# Reading an antibody interface on a CheY-like receiver protein

The surface covered here combines a helix, the strand that follows it and a proline-rich loop from further along the chain. It belongs to a bacterial response regulator receiver protein related to CheY, and the binder is an antibody Fv. Every structure and outcome below is a computed prediction, with no laboratory measurement behind it.

Target sequence: MAKILLIDDSWLTRRGLSGMISSSGHEIVEAENGMDGIKKIQDECPDCIFLDLLMPEMDGYEVLEILKEKNIKIPVIVCSADIQNTAKSKCLKLGAFDFLNKPPMVEEVLQVLEKALQI

Starting antibody: VH: EVQLVESGGGLVQPGGSLRLSCVASGFTFSSYEMNWVRQAPGKGLEWLSYISKNGSNTYYADSVKGRFTISRDNAKNSMYLQMNSLRAEDTAVYYCVREGGGFIGNVYYAYFDSWGQGTLVTVSS VL: DIVMTQSPLSLPVTPGEPASISCRSSQSLLFDGLNYLDWYLQKPGQSPQLLIYLASKRFSGVPDRFSGSGSGTDFTLKISRVEAEDVGVYYCMQNYNRATFGQGTRLEIK

Structure prediction before any mutation:
């Protein structure tokens, strides 16, 4: 059982990802924006992060930059509606563990999560 | 058969507090997100609060944020609403609501598929 | 908050006749090809019950005389032939974000 943080400003996306992951018995913590996400990383110490890119004020790229600057090693799986290959390349350069296109398949989510948690 | 039974309503003065309970039966309580919805006498429906399956995530309507706290105890098949700093406009029937849903393909959806009978809260001097 | 506006607010109907209720949202409820609009019925003295979800899908046990349609911001609930048991208040609700309800439409049999 691991603690998974979902950082996404979309109510529906957080509820969907939570639904996909909750059958695996993991604890899920949600953040509605990048700033709340950073606070919860510090307060909750999650084992894995799902991160949206397109968020107001502090976007997902800025979150990745902050995590890199702070040397935080928690695996980050980006889940984004941005289908451009440049978005994926930029996220991987910033240290993301993997990249999923929205809306992801249940199987994709569970497989990437298993790899990120090394189980 | 799915059953949701609210309790803890009553008469309270402005500024007072009440704790509502909802006891669930007929389904695996820990597998469902839960909500509170209220209805002032003769008025429409207002969503108030949400709690995730394990209780880790909660959300509130602006009208009650900071005053109301939702919680659950999955071992007791129970959900709670702690209501503080009560006001006259909080007078309503309070419903315990189960959230159902699923996926069409990989697209998520939810709805309120089971409602309790409600418990009346009256805030009056 | 997404504002949901119903019309009419009161709907007297002769038994056997059709009824139609309109619901409009202050923003589109379309997300990934689905319209996040539900319809609920509250019969006198009862709790609300789900009728229609995702704008047009009938919930289990709901008679086929109930149908929903619409997309984006404009939605309609239709009852092809109103029966005495259909009396009550009908609410639309959006579940695109934090749920909000329309004001309700009171359906009465004349």
């Amino acid at each position: 059982m691991a603690k998974i943080l979902l950082i996404d400003d979309s109510w529906l996306t957080r509820r969907g990802l939570s639904g996909m992951i909750s059958s695996s018995g993991h604890e899920i913590v949600e953040a509605e924006n990048g700033m709340d996400g950073i606070k919860k990383i510090q307060d909750e110490c999650p084992d894995c992060i799902f991160l949206d890119l397109l968020m107001p004020e502090m976007d997902g790229y800025e979150v990745l930059e902050i995590l890199k600057e702070k040397n935080i090693k928690i695996p980050v799986i980006v889940c984004s509606a941005d289908i451009q290959n440049t978005a994926k390349s930029k996220c991987l350069k910033l240290g993301a563990f993997d990249f999923l296109n929205k809306p992801p398949m249940v199987e994709e989510v569970l497989q990437v999560l298993e790899k990120a948690l090394q189980i | 058969e799915v059953q949701l039974v609210e309790s803890g309503g009553g008469l309270v003065q402005p500024g007072g507090s009440l704790r509502l309970s909802c006891v669930a039966s007929g389904f695996t309580f820990s597998s469902y997100e839960m909500n509170w919805v209220r209805q002032a006498p003769g008025k429409g429906l207002e969503w108030l609060s949400y709690i995730s399956k394990n209780g880790s995530n909660t959300y509130y309507a602006d009208s009650v944020k900071g005053r109301f706290t939702i919680s659950r105890d999955n071992a007791k098949n129970s959900m709670y609403l702690q209501m503080n700093s009560l006001r006259a406009e909080d007078t309503a029937v309070y419903y315990c609501v189960r959230e159902g849903g699923g996926f069409i393909g990989n697209v998520y959806y939810a709805y309120f598929d089971s409602w309790g009978q409600g418990t009346l809260v009256t805030v009056s001097s | 908050d997404i504002v949901m506006t119903q019309s009419p607010l009161s709907l007297p109907v002769t038994p056997g006749e059709p009824a139609s209720i309109s619901c409009r949202s202050s923003q589109s409820l379309l997300f990934d090809g689905l319209n996040y609009l539900d319809w609920y019925l509250q019969k006198p003295g009862q709790s609300p019950q789900l009728l229609i979800y995702l704008a047009s899908k009938r919930f289990s046990g709901v008679p086929d005389r109930f149908s929903g349609s619409g997309s984006g911001t404009d939605f309609t609930l239709k009852i092809s032939r109103v029966e005495a048991e259909d009396v009550g208040v009908y609410y639309c609700m959006q579940n695109y974000n934090r749920a909000t309800f329309g004001q309700g439409t009171r359906l009465e049999i004349k």

H: and L: mark the antibody's heavy and light chains, and unprefixed residues belong to the target. Numbering is sequential along each chain, with no antibody scheme applied. Each step alters the running best, initially the starting antibody.

## CDR-H2 and the target's strand

Step 1 combines H:N57P with H:Y108M. Once these changes are made, the predicted interaction with the target is undermined. H:Asn57 hydrogen bonds to the backbone of Ile28 and Glu30 and rests against Val29 and Glu30. Proline still touches the strand but has no donor for such bonds, while methionine keeps the tyrosine's contacts with Arg15 and Gly16 on the helix.

Nearby, H:Asn54 gains a bond to the backbone of His26, but H:Lys53 loses its bond to Ser22, H:Tyr50 its contact with Trp11 and H:Tyr59 its contact with Glu32. The lost strand bonds are a plausible cause, though neither change is tested alone.

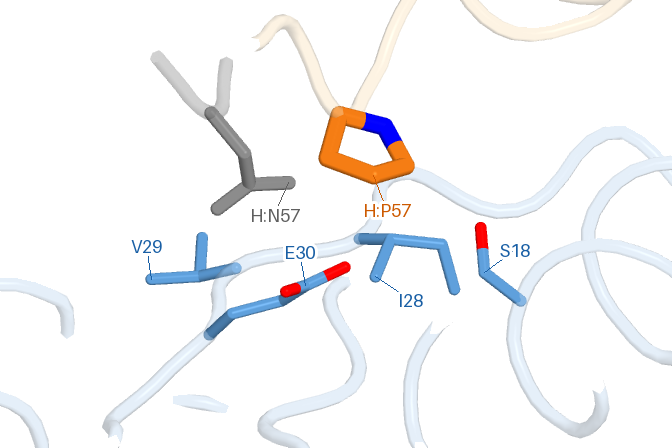
H:N57P beside Ile28, Val29 and Glu30, with the old side chain gray, the new one orange and target residues blue. Dashes in these pictures mark polar contacts in a single prediction; the text follows the consensus of the predictions, so the two can differ.

Step 2 makes H:N57F alone. Predicted binding by this variant trails that of the running best by far, and the antibody can no longer be placed reliably on the target. A small amide suits the exposed backbone of a strand, whereas a phenyl ring is bulky and cannot replace its hydrogen bonds. Either property could explain the loss.

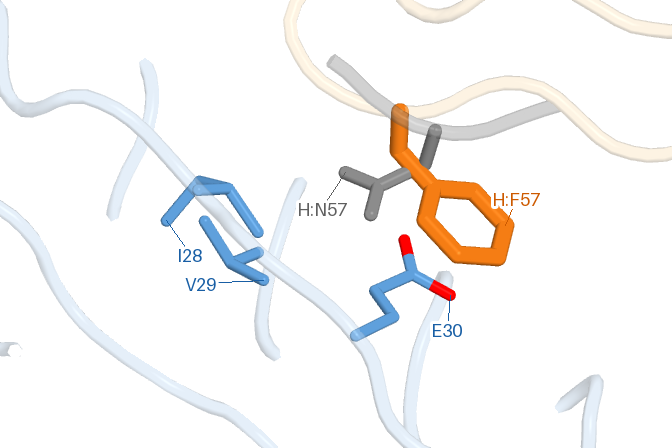
H:N57F with Ile28, Val29 and Glu30.

Step 3 pairs H:S56Y with H:N57Y. The variant's modelled engagement with the target fades sharply, leaving no dependable bound arrangement. H:Ser56 only grazes Glu27 and Ile28 in the running best. Two large rings may crowd this part of the strand, and a tyrosine hydroxyl probably lies too far out to substitute for the amide of H:Asn57.

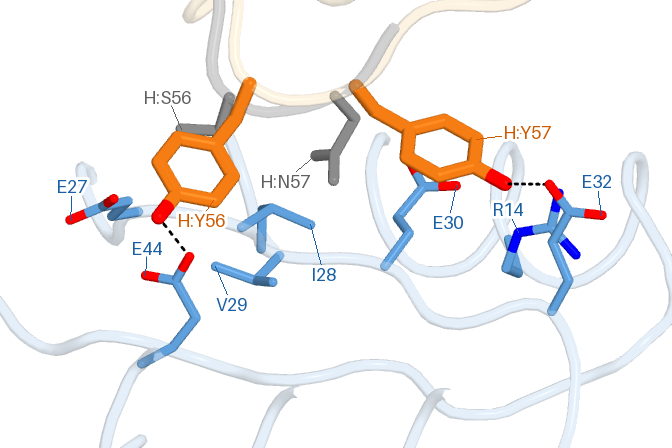
H:S56Y and H:N57Y near the strand from Glu27 to Glu30.

Step 4 tries H:N57D with L:Y36K; predicted binding drops steeply, and the antibody's position becomes uncertain. Aspartate has nearly the shape of asparagine, but it loses the donor group and brings negative charge toward Glu30. Lysine puts a charge where L:Tyr36 meets the nonpolar Leu12. Either mismatch could be responsible.

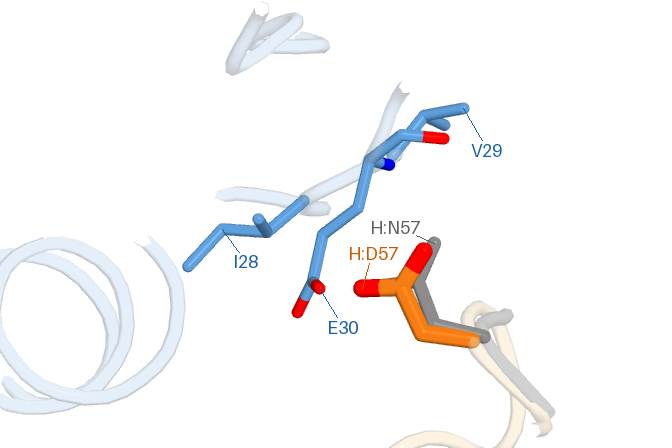
H:N57D, laid onto the earlier design's pose, beside Ile28, Val29 and Glu30.

## The helix face and its borders

Step 5 introduces L:F31N and L:N97L. This variant is predicted to be a much weaker binder than the running best, with no trustworthy placement. L:Phe31 helps cover Leu12, and a small polar amide is a poor substitute for that hydrophobic ring. L:Asn97 only brushes Trp11, which makes the lost ring the more obvious suspect, though the pairing leaves this unproven.

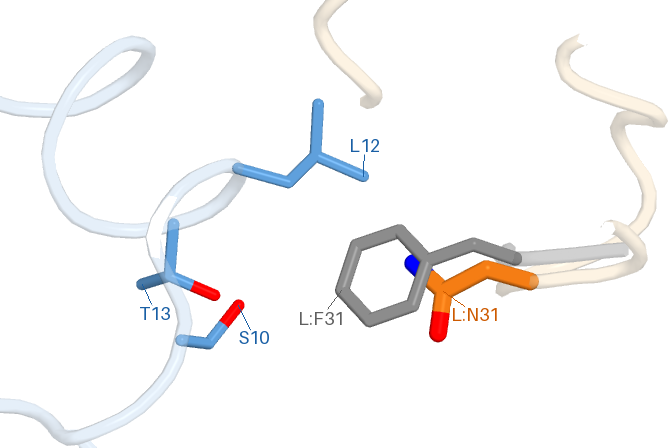
L:F31N with Ser10, Leu12 and Thr13.

Step 6 makes H:F103V. Once it is made, the predicted interaction is severely undermined, and no convincing complex emerges. H:Phe103 lies against Gly16 and Met20. Glycine has no side chain, so it leaves a flat patch on the helix that a ring can cover. Valine is also hydrophobic, which suggests that this site needs reach and breadth as well.

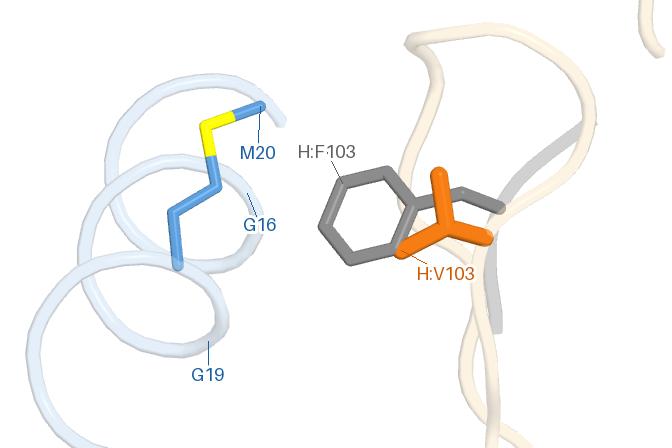
H:F103V beside Gly16, Gly19 and Met20.

Step 7 combines H:Y59W with H:F103N. Predicted binding falls far behind that of the running best, without a settled orientation. H:Tyr59 does two jobs, touching Trp11 and Glu32 while hydrogen bonding to Arg14 and Glu30. Tryptophan is larger and lacks the hydroxyl. Asparagine, meanwhile, removes the same ring that valine failed to replace, so that change might suffice to explain the result.

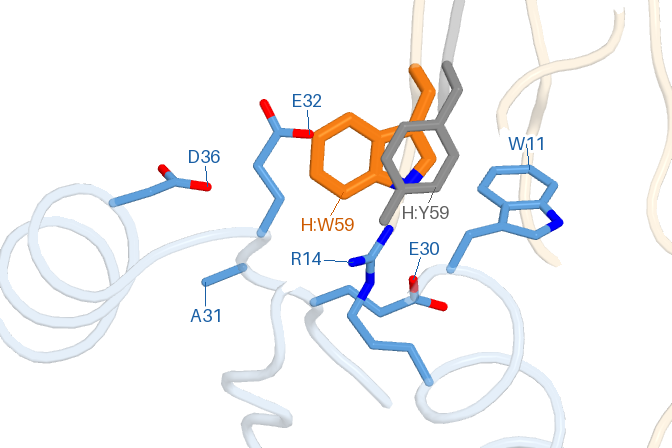
H:Y59W among Trp11, Arg14, Glu30 and Glu32.

Step 8 pairs H:Y59W with L:N97F. Modelled engagement fades greatly, and again the antibody has no reliable position. H:Phe103 is intact this time, which raises suspicion of the tryptophan, whose ring nitrogen can donate a hydrogen bond but cannot accept one as a hydroxyl does. However, phenylalanine also adds bulk at a light-chain position close to Trp11.

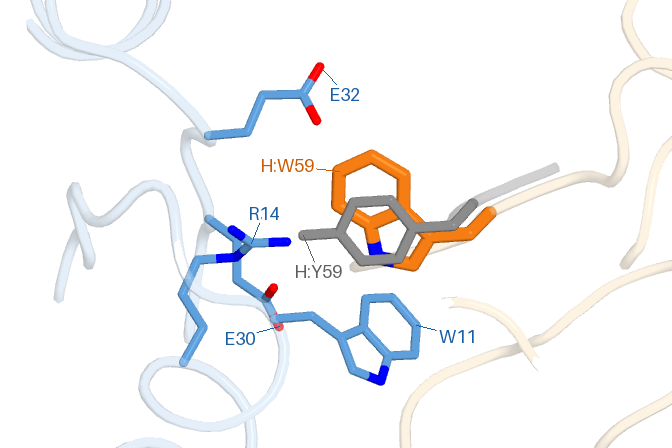
H:Y59W with Trp11, Arg14, Glu30 and Glu32.

Step 9 tries H:N57Y with L:Y96E; predicted binding drops heavily, and the docking is unresolved. The strand again faces a ring in place of its amide partner. Glutamate also puts a charge where L:Tyr96 lightly touches Trp11 and Leu12, a patch unlikely to compensate it for losing contact with water.

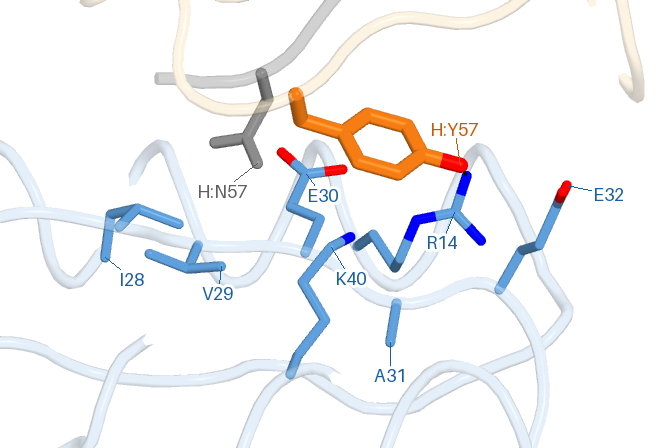
H:N57Y near Ile28, Val29, Glu30 and Glu32.

Step 10 introduces H:Y59I and L:Y36K. The variant is expected to be a far weaker binder than the running best, and it finds no credible fit. Isoleucine cannot make the tyrosine's bonds to Arg14 and Glu30, and lysine again replaces a ring next to Leu12. Both changes remove established contacts, so their effects cannot be separated.

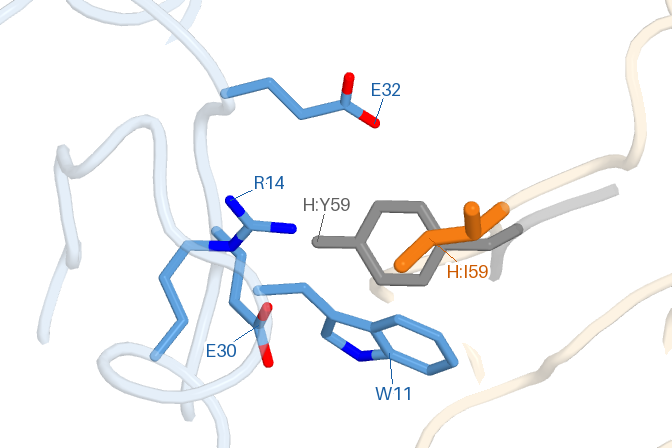
H:Y59I facing Trp11, Arg14, Glu30 and Glu32.

## CDR-L3 around Trp11 and Leu12

Step 11 combines H:V107I with L:R98K. Once both are made, the predicted interaction is strengthened, and this variant becomes the running best. H:Val107 makes only glancing contact with Pro103, while isoleucine, one carbon larger, settles against it. L:Arg98 merely skims Trp11, while lysine lies against that ring and forms a salt bridge with Glu32.

Lysine's hydrocarbon stem and charged tip suit an aromatic residue beside an acid. The gain comes even though H:Glu99 loses its salt bridge with Arg15, and either conservative change may contribute to it.

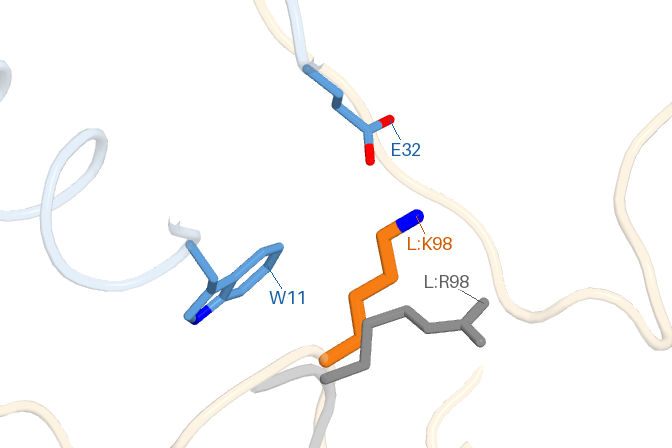
L:R98K with Trp11 and Glu32.

Step 12 makes L:N95S alone. Predicted binding far surpasses that of the running best, and the change is carried forward. Asparagine and serine both have only marginal contact with Trp11 and Leu12, but the neighboring L:Tyr96 now presses against Leu12. The smaller residue may let the loop seat that ring better, although this modest difference in contacts does not fully explain so large a gain.

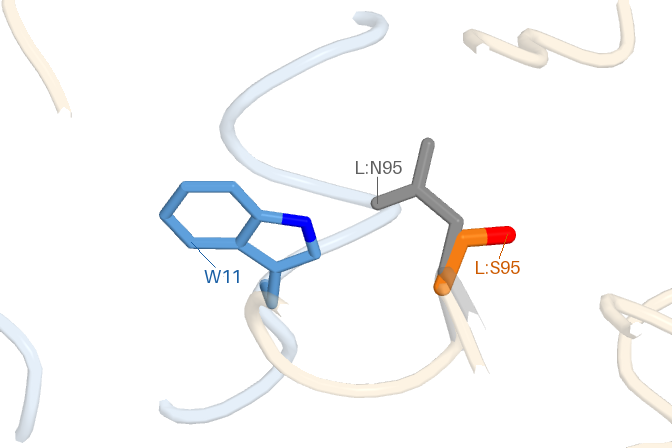
L:N95S near Trp11.

## The proline loop and the wider interface

Step 13 brings together H:Y50V, H:N106S and L:D32I. Modelled engagement with the target fades, so the running best stands. H:Tyr50 lies against Trp11 and Arg15 and hydrogen bonds to the arginine, whereas valine retains just a faint touch on Trp11. H:Asn106 bonds to the backbone of Pro103 and Pro104 and contacts both, along with Met105. The shorter serine keeps only the contact with Pro103.

Isoleucine does meet Pro103 more closely than L:Asp32 does, and H:Glu33 gains a salt bridge with Arg15. However, H:Tyr59 loses its bond to Arg14, and L:Lys98 its bridge to Glu32. The combined losses seem to outweigh the new contacts.

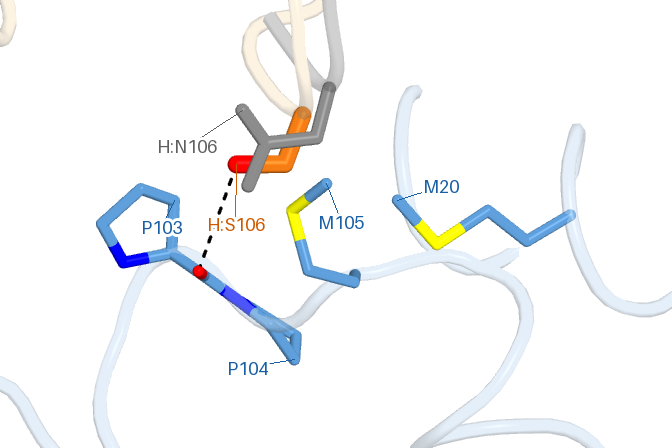
H:N106S with Met20, Pro103, Pro104 and Met105.

Step 14 tries H:A110G, L:L30V and L:D32Y; predicted binding rises, and all three changes are kept. Where L:Asp32 scarcely reaches Pro103, tyrosine lies against both Lys102 and Pro103. An aromatic face is a good partner for a proline ring and a lysine stem, making this the likeliest contributor. The other two positions have no persistent target contact before or after, but they could affect loop shape.

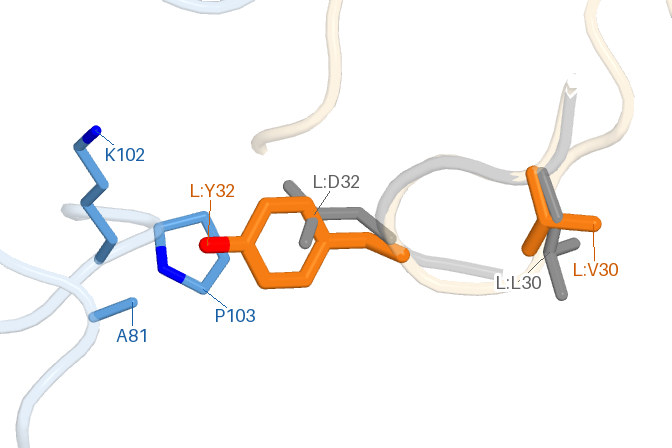
L:D32Y and L:L30V with Ala81, Lys102 and Pro103.

Step 15 combines H:Y50V, H:N57M and H:Y108Q. This variant is predicted to be a much weaker binder than the running best. Valine gives up the tyrosine's hold on Trp11 and Arg15, only brushing the latter. Methionine touches Ile28 and Glu30 without bonding to their backbone. Glutamine just grazes Gly16, where the ring of H:Tyr108 covers both it and Arg15.

H:Glu33 again bridges to Arg15. H:Tyr59 gains contact with Arg15 and Glu30 but loses its Arg14 bond and Glu32 contact, and H:Ser56 loses a bond it has acquired to the backbone of Ile28. Loosening both helix and strand contacts probably explains the size of the fall.

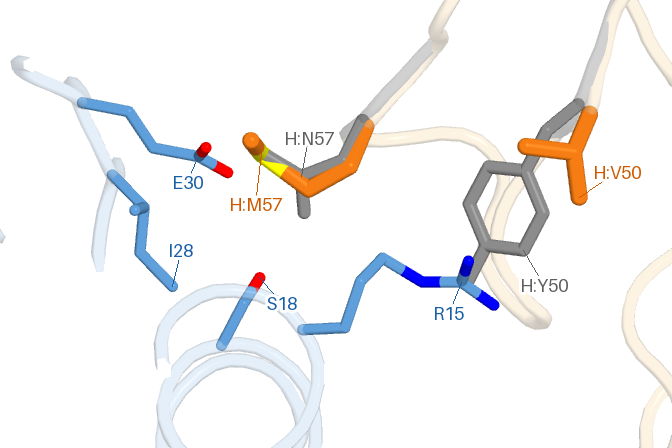
H:N57M and H:Y50V near Arg15, Ser18, Ile28 and Glu30, with the old binder laid onto the new pose.

## The whole interface

The best design overall is the one from step 14, carrying H:V107I, H:A110G, L:L30V, L:D32Y, L:N95S and L:R98K. Its interface is modelled with confidence, and its predicted binding is far better than that of the starting antibody.

Final antibody: VH: EVQLVESGGGLVQPGGSLRLSCVASGFTFSSYEMNWVRQAPGKGLEWLSYISKNGSNTYYADSVKGRFTISRDNAKNSMYLQMNSLRAEDTAVYYCVREGGGFIGNIYYGYFDSWGQGTLVTVSS VL: DIVMTQSPLSLPVTPGEPASISCRSSQSLVFYGLNYLDWYLQKPGQSPQLLIYLASKRFSGVPDRFSGSGSGTDFTLKISRVEAEDVGVYYCMQSYNKATFGQGTRLEIK

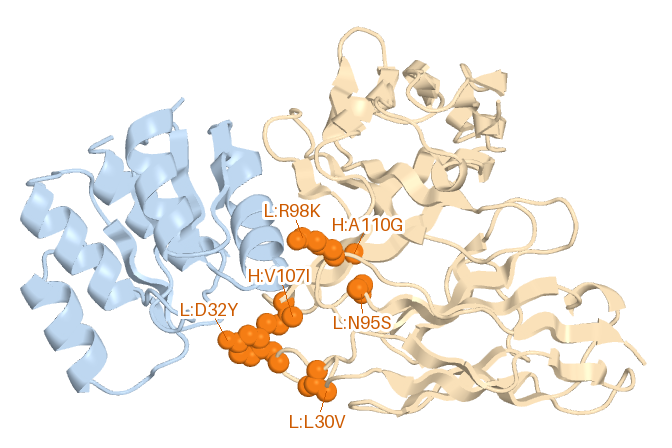
The final complex, with the target pale blue, the binder pale orange and side chains that differ from the start as orange spheres.

The predictions favor asparagines facing the target's exposed backbone, H:Asn57 on the strand and H:Asn106 on the proline loop. On the helix they favor aromatic cover: H:Phe103 over Gly16, Gly19 and Met20, H:Tyr108 over Arg15 and Gly16, and L:Phe31, L:Tyr36 and L:Tyr96 around Leu12. H:Tyr50 and H:Tyr59 supply both a ring for Trp11 and hydrogen bonds to nearby charged residues. The losses on single changes at H:Asn57 and H:Phe103 give the firmest evidence among these, since the others are altered only in combination.

Around this core, the predictions favor a small L:Ser95 and, less certainly, L:Lys98 between Trp11 and Glu32, with H:Ile107 and L:Tyr32 against Pro103. They argue against bulky or non-donating replacements for H:Asn57, charges beside Leu12, and smaller side chains in place of the rings covering the helix.